Mutating a nanobody against amicyanin

The target is amicyanin from Nocardiaceae: MKALGLLAALSITLAATACSTSTTPAAPAEPAAENQVTVADRMFTPQSLTITAGETVTWVFADRAMAHNVVADDKSFRSELMQSGQFTHTFDTAGTYTYHCTPHPDMTATIIVEP

The starting binder is a nanobody, numbered sequentially along its chain: QVQLVESGGGLVQAGGSLRLSCAASGNISSRALMGWYRQTPGSQRELVATIGIFGGEFAGNTNYVDSVKGRFTISGDNAKNTVYLQMSSLKPEDTAVYYCNLLVIRTGRGPNYRYWGQGTQVTVSS

The predicted pose of the binder on its target:
Amino acid sequence: MKALGLLAALSITLAATACSTSTTPAAPAEPAAENQVTVADRMFTPQSLTITAGETVTWVFADRAMAHNVVADDKSFRSELMQSGQFTHTFDTAGTYTYHCTPHPDMTATIIVEP
Amino acid sequence: QVQLVESGGGLVQAGGSLRLSCAASGNISSRALMGWYRQTPGSQRELVATIGIFGGEFAGNTNYVDSVKGRFTISGDNAKNTVYLQMSSLKPEDTAVYYCNLLVIRTGRGPNYRYWGQGTQVTVSS
């Protein structure tokens, strides 16, 4: 009589993956999101931006000399006055959205939202 | 090239405090935003706080997402090129991976650039 030993060599090493932590390089620089507008120097740059419905635009404020805001002409979005910081808005509906800066009414721009 | 190194994450009880640090190696740009984003699995990174950089120094405004106002404070140390996030009155919903971020504002034509750190885990137990 030979006893068959059940060698279930199930080497499922559910090793908690020992992550190598020796050197973690910083991620390389990446372009900022394409849907970004810089707010500085009495300008919105770019002055016209085209996006697809459901996308988010990021306004980046960077003007030490004066504060700006982003105010939709149809009142659908409005930021605080900022010298530095960010403001975001998600455009769910296709259309053309003009906007301006309150203290600088000649400072104007457009978001074109395609279906 | 800039490298961002976060530290100070960990496990903390609700109501507790934690300080995150992010050291930037290399020259900080003359015009930038630096700060913190956070991310939970399955979600996009959420802005937490920023501080403005003008003239290569932490001299701009601080800004916060509403959910952390009054609880978190961002600050910078110009000598060390380091930004700090002091987190107080921590809640379980603050549990996330926190990423340091530098957004470089280009002075000419072309897109702005971002640098990201590797992330540090913050876990708030109830």

All structures and binding outcomes here are computed predictions, and none comes from an assay.

We begin with V104N in the binder's CDR3, where the valine makes no steady contact with the target. Bearing this mutation, the binder is predicted to bind more strongly, and it becomes the baseline, the best design so far. The asparagine makes no steady contact either. Elsewhere, binder N61 settles against target S84, while binder L33 leaves target V60 and S84. Any benefit is probably indirect, perhaps through the shape of the loop.

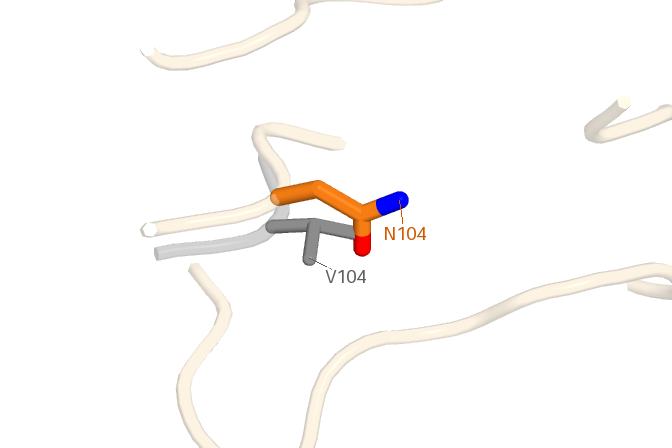
V104N, with no target residue near enough to draw; close-ups show the old side chain in gray, the new in orange and target residues in blue. Dashes in these pictures mark polar contacts in a single prediction; the discussion ignores those that don't recur across predictions.

The next step is G52L in CDR2, where the glycine only grazes target S84. With this mutation, the binder is expected to bind less strongly, so the baseline stands. The leucine lies against target A62 and R64, and binder N61 gains hydrogen bonds, but binder F54 loses its packing with target A62, D63 and S84. The added bulk seems to displace a more useful neighbor.

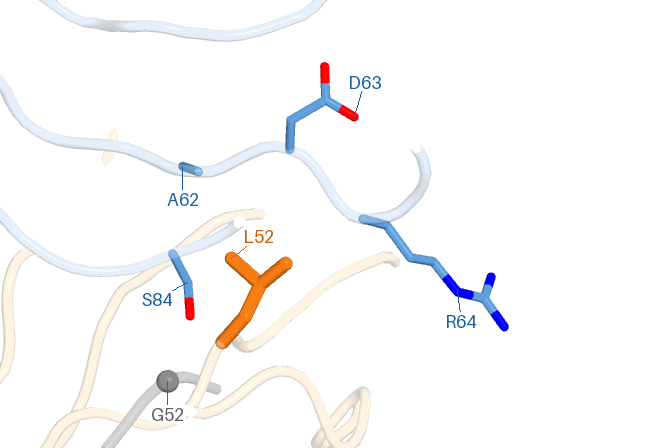
G52L with target A62, D63, R64 and S84.

Now consider L33V in CDR1, where the leucine rests against target G85. The prediction is a large reduction in binding, and the mutation is dropped. No reliable bound arrangement emerges, so there are no new contacts to inspect. Valine is shorter and branches nearer the backbone, and may fit poorly against the flat surface a glycine offers.

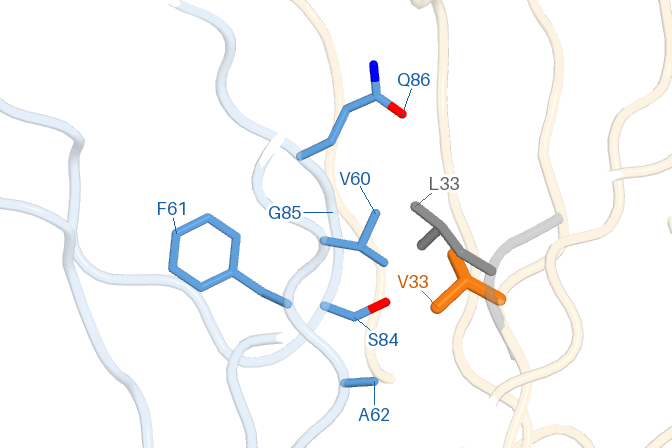
L33V with target V60, F61, A62, S84, G85 and Q86.

F54Y changes the CDR2 phenylalanine that sits against target A62, D63, R64 and S84. The variant is predicted to be a far worse binder than the baseline and is set aside. It cannot be placed on the target with confidence. Tyrosine adds only a hydroxyl, which suggests that this site lacks either room or a hydrogen-bond partner at the ring's tip.

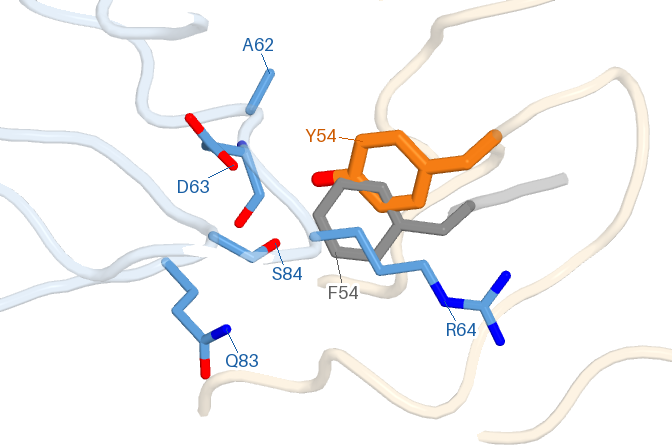
F54Y with target A62, D63, R64, Q83 and S84.

G108E replaces a CDR3 glycine that just brushes target T45. Bearing it, the binder has about the same predicted strength, and the baseline is unchanged. The glutamate finds no lasting partner and probably faces solvent. Packing is lost between binder N61 and target S84, and between binder Y113 and target E30, at little apparent cost.

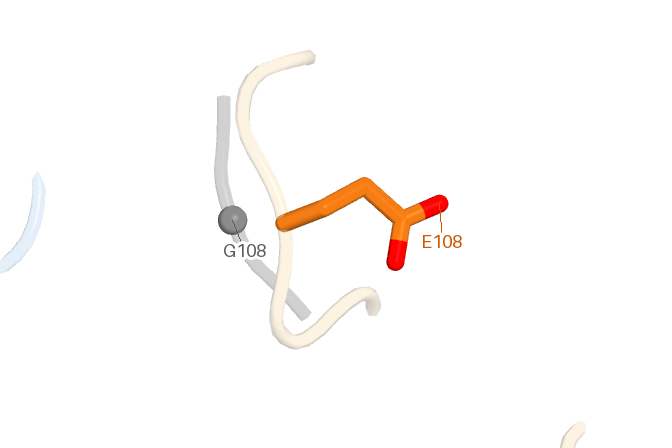
G108E, with no target residue near enough to draw.

T107P/R114L changes two CDR3 residues. The threonine has no steady contact, and the arginine only skims target P31, Q36 and Q86. Mutated this way, the binder is expected to bind more strongly, and both changes join V104N in the baseline. P107 stays clear of the target, while L114 packs against target A33 and makes a backbone-to-backbone hydrogen bond with target P31. Binder Q1 and P111 gain contacts with target E30 and A32 respectively, though binder I105 leaves target A62. Proline may stiffen the loop and leucine may suit this nonpolar stretch, but their contributions cannot be separated.

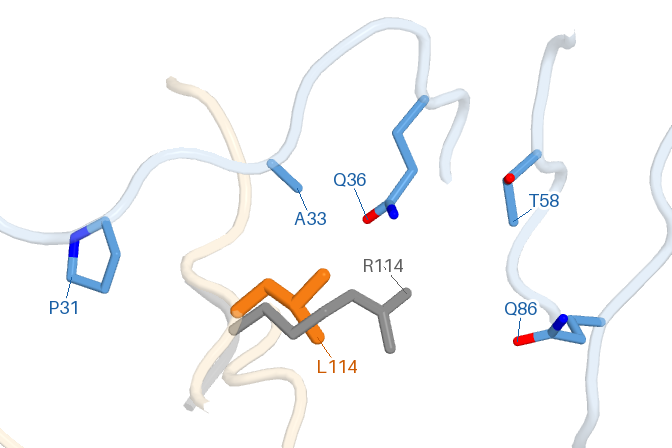
R114L with target P31, A33, Q36, T58 and Q86.

N112T alters a CDR3 asparagine that hydrogen-bonds to target Q36 and T38 while its backbone pairs with that of target A33. The computed effect is sharply reduced binding, so N112 stays. No dependable complex is found. An amide can both donate and accept hydrogen bonds, and threonine's shorter, branched side chain probably cannot reach the same partners.

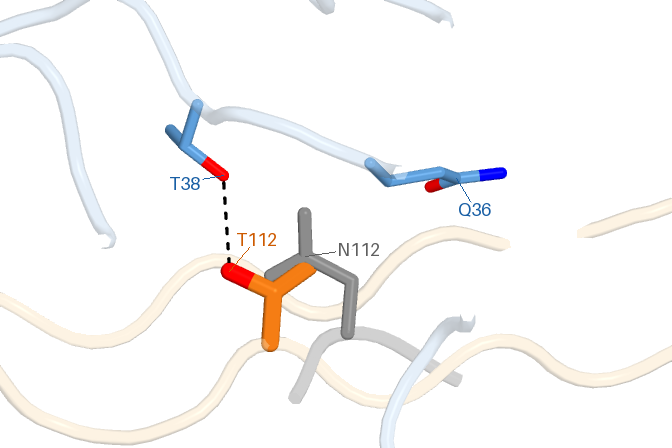
N112T with target Q36 and T38.

G52Y/F54L changes both the CDR2 glycine beside target S84 and the phenylalanine lying on target A62, D63, R64 and S84. This variant is predicted to be a far worse binder than the baseline and is discarded. Its position on the target is uncertain. Tyrosine could crowd the site and leucine lacks the flat ring, so either or both may be responsible.

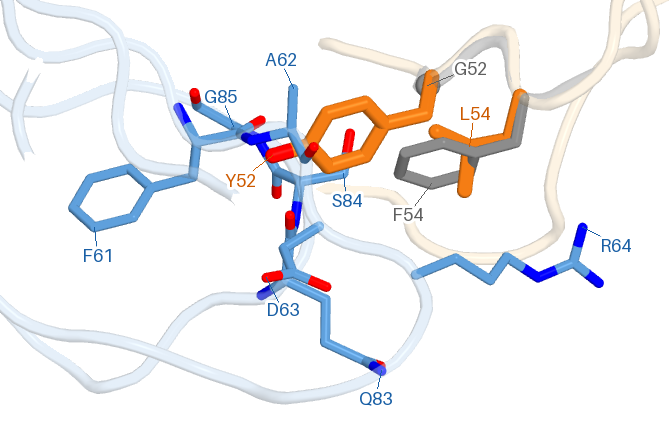
G52Y/F54L laid onto the baseline's pose, with target F61, A62, D63, R64, Q83, S84 and G85.

L33I/Y113E replaces the CDR1 leucine on target G85 and a CDR3 tyrosine that lies along target E30, P31 and A32. Bearing both mutations, the binder is predicted to bind far less strongly, and neither is kept. The isoleucine makes only glancing contact with target V60, F61, S84 and G85. The glutamate sits against target E30, bringing negative charges together. Repulsion and looser packing, from another side chain that branches early, are both plausible causes.

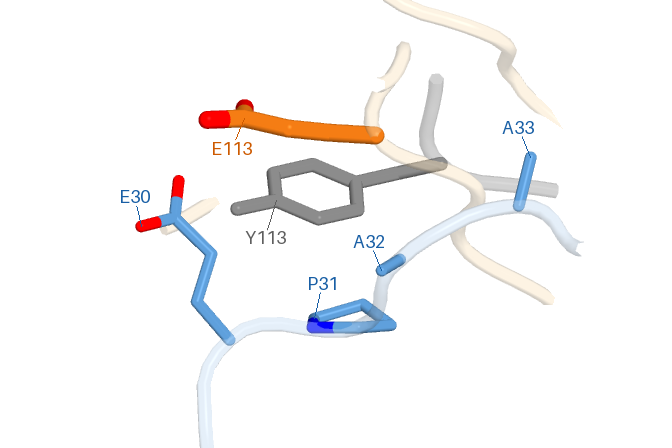
Y113E with target E30, P31, A32 and A33.

G52T/F54H returns to the CDR2 glycine near target S84 and the phenylalanine covering target A62, D63, R64 and S84. With this pair, the binder is expected to bind much less strongly, and the baseline holds. No trustworthy binding mode appears. Histidine is smaller and more polar than phenylalanine, and threonine fills space that glycine leaves open, but we cannot apportion the loss.

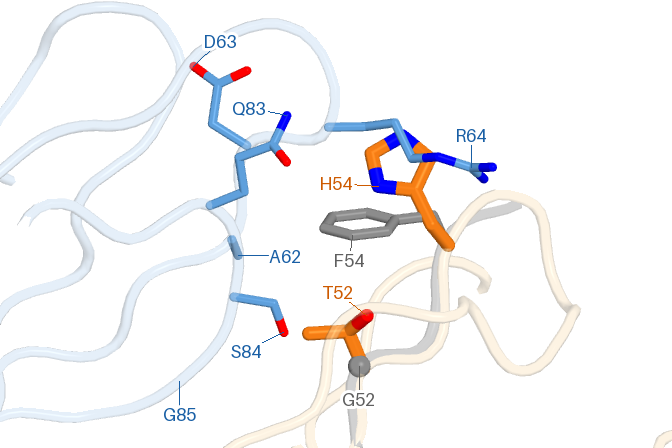
G52T/F54H laid onto the baseline's pose, with target A62, D63, R64, Q83, S84 and G85.

A59E mutates a CDR2 alanine that has no steady target contact. The prediction is essentially no change in binding, so the alanine remains. The glutamate does form a salt bridge with target R64. Exposed salt bridges often gain little, because both charges are already well solvated by water, and that may be the case here.

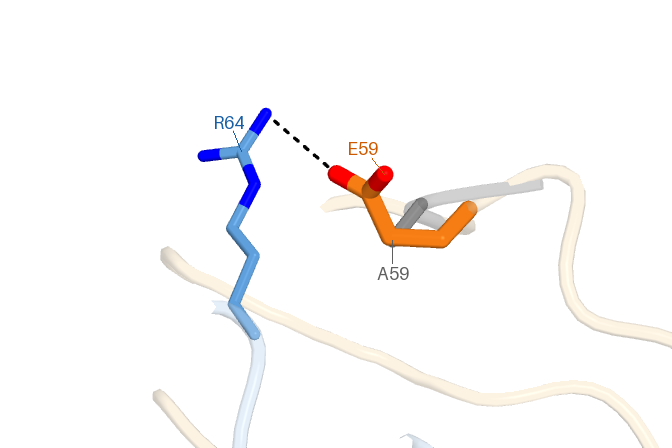
A59E with target R64.

G52L/L114R combines leucine at the glycine near target S84 with a return to arginine at binder position 114, where leucine contacts target P31 and A33. The variant is predicted to be a far worse binder than the baseline and is not retained. The binder shifts on the target, and the backbone of R114 pairs with target E30 instead of P31. L52 again meets target A62 and R64, while binder F54 loses target A62 and D63. Crowding probably recurs, though the arginine may add to the loss.

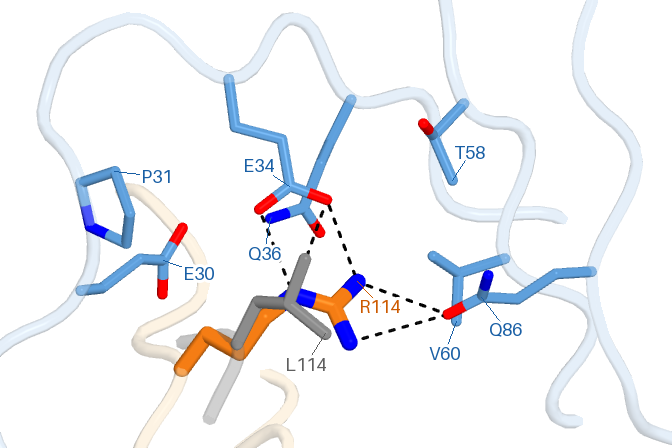
L114R with target E30, P31, E34, Q36, T58, V60 and Q86.

R31F/L103M touches two loops. In CDR1, the arginine forms a salt bridge with target D41 and a hydrogen bond to the backbone of target A62; in CDR3, the leucine packs against target Q36 and V60. Bearing these mutations, the binder has far weaker predicted binding, and both are dropped. No convincing complex results. Phenylalanine can make neither of arginine's polar interactions, a likely cost, but the more flexible methionine may also contribute.

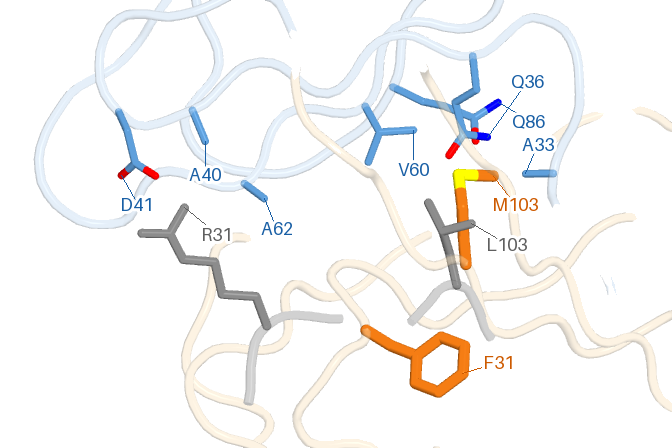
R31F/L103M laid onto the baseline's pose, with target A33, Q36, A40, D41, V60, A62 and Q86.

Y113G removes the CDR3 side chain lying along target E30, P31 and A32. Without it, the binder is expected to bind far less strongly, so the tyrosine stays. Glycine scarcely reaches target P31, and neighboring binder N112 loses its hydrogen bond to target Q36. The ring seems both to supply packing and to steady its neighbor.

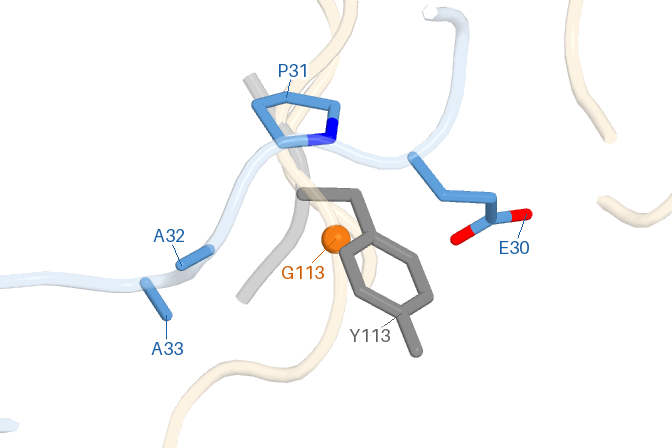
Y113G with target E30, P31, A32 and A33.

N112D revisits the CDR3 asparagine bonded to target Q36, T38 and the backbone of A33. The computed effect is a large loss of binding, and the baseline is kept. The variant has no well-defined placement. Aspartate has nearly the same shape, but its side chain is charged and cannot donate a hydrogen bond. Together with N112T, this suggests that the site needs the neutral amide.

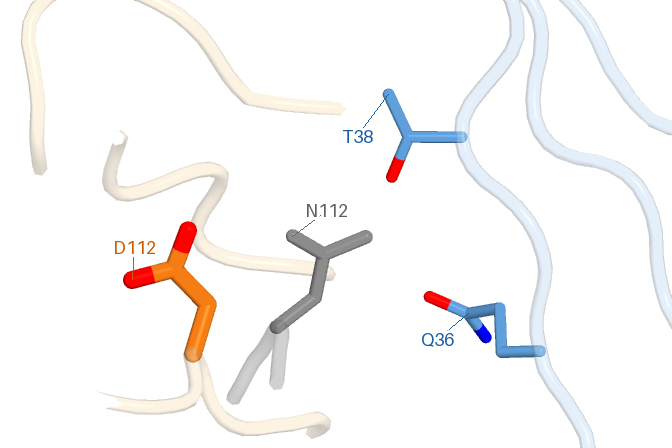
N112D laid onto the baseline's pose, with target Q36 and T38.

N104V/Y113P restores valine at a CDR3 position without steady contacts and replaces the tyrosine on target E30, P31 and A32. The variant is predicted to be a far worse binder than the baseline and is set aside. V104 remains out of contact, and the proline only brushes the tyrosine's former partners. Binder R106 gains a salt bridge with target E30, while binder Q1 loses its hold there. Losing the ring fits the Y113G result, but undoing V104N may matter too.

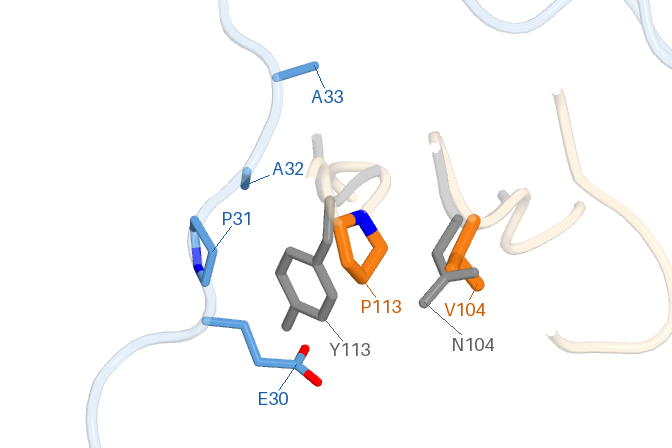
N104V/Y113P with target E30, P31, A32 and A33.

L33N puts a polar side chain in place of the CDR1 leucine on target G85. Bearing it, the binder is predicted to bind less strongly, and the leucine is retained. The asparagine hydrogen-bonds to target S84 and Q86, which apparently does not repay the lost nonpolar packing. The loss is milder than with L33V on an earlier baseline, perhaps because asparagine branches at the same point as leucine.

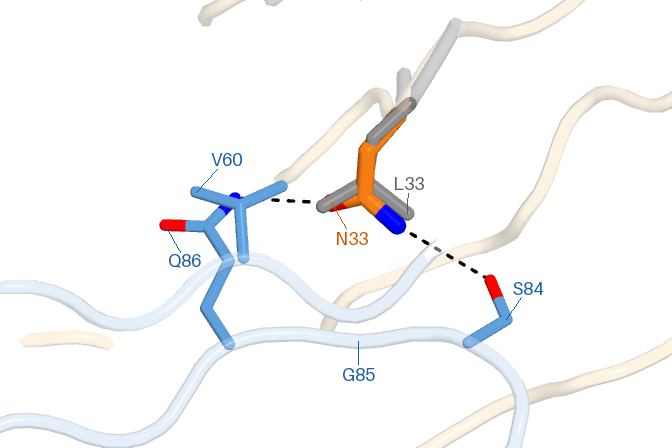
L33N with target V60, S84, G85 and Q86.

G110T adds a side chain at a CDR3 glycine with no steady target contact. With this mutation, the binder is expected to bind more strongly, and it becomes the baseline. The threonine packs against target T45 and P46. Binder R31 and I105 also close onto target A62, while binder Q1 and Y113 lose some packing. The likely gain is that a small side chain reaches unused surface, and it may also restrain the loop.

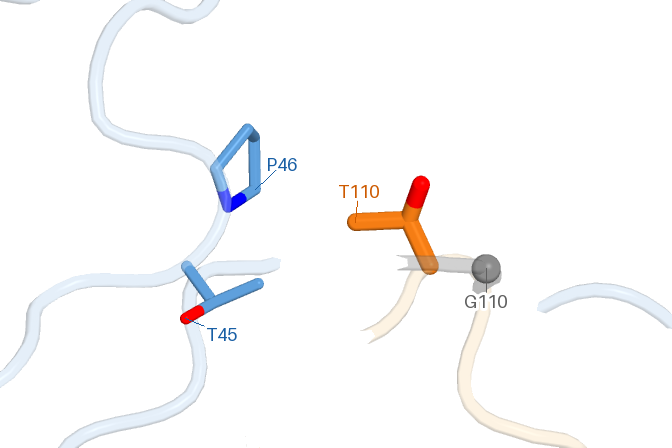
G110T with target T45 and P46.

The best design overall carries V104N/T107P/G110T/R114L. It is predicted to bind far better than the starting nanobody, with a confidently modelled interface.

Its sequence is: QVQLVESGGGLVQAGGSLRLSCAASGNISSRALMGWYRQTPGSQRELVATIGIFGGEFAGNTNYVDSVKGRFTISGDNAKNTVYLQMSSLKPEDTAVYYCNLLNIRPGRTPNYLYWGQGTQVTVSS

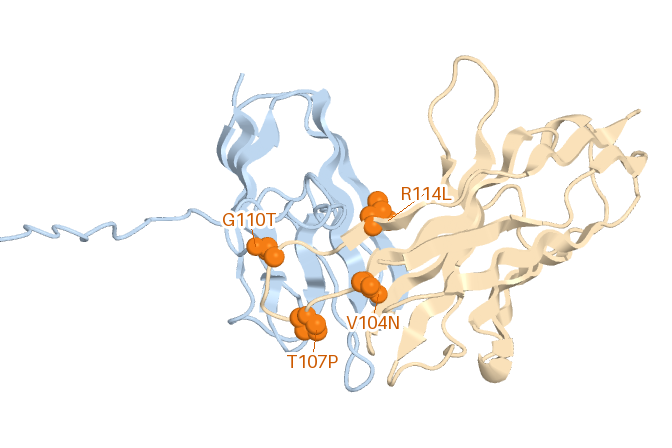
The final complex, with the target in pale blue, the binder in pale orange and side chains that differ from the start as orange spheres.

For this target, the predictions favor a binder with phenylalanine at 54 against target A62, D63, R64 and S84, and glycine at 52 leaving it room. They favor leucine at 33 over target G85, a neutral amide at 112 for target Q36 and T38, and tyrosine at 113 beside target E30. Arginine at 31, paired with target D41, and leucine at 103, near target V60, also look worth keeping, although they are tested only together.

The predicted gains all come from CDR3: asparagine at 104, threonine at 110 against target T45 and P46, and the pair of proline at 107 and leucine at 114, whose backbone bonds to target P31.

The predictions disfavor bulk at binder position 52, even an added hydroxyl at 54, valine or asparagine at 33, threonine or aspartate at 112, and loss of the ring at 113. A negative charge beside target E30 is also suspect. Glutamate at 59 or 108 brings no computed benefit, and new polar contacts are a poor trade when they cost existing packing.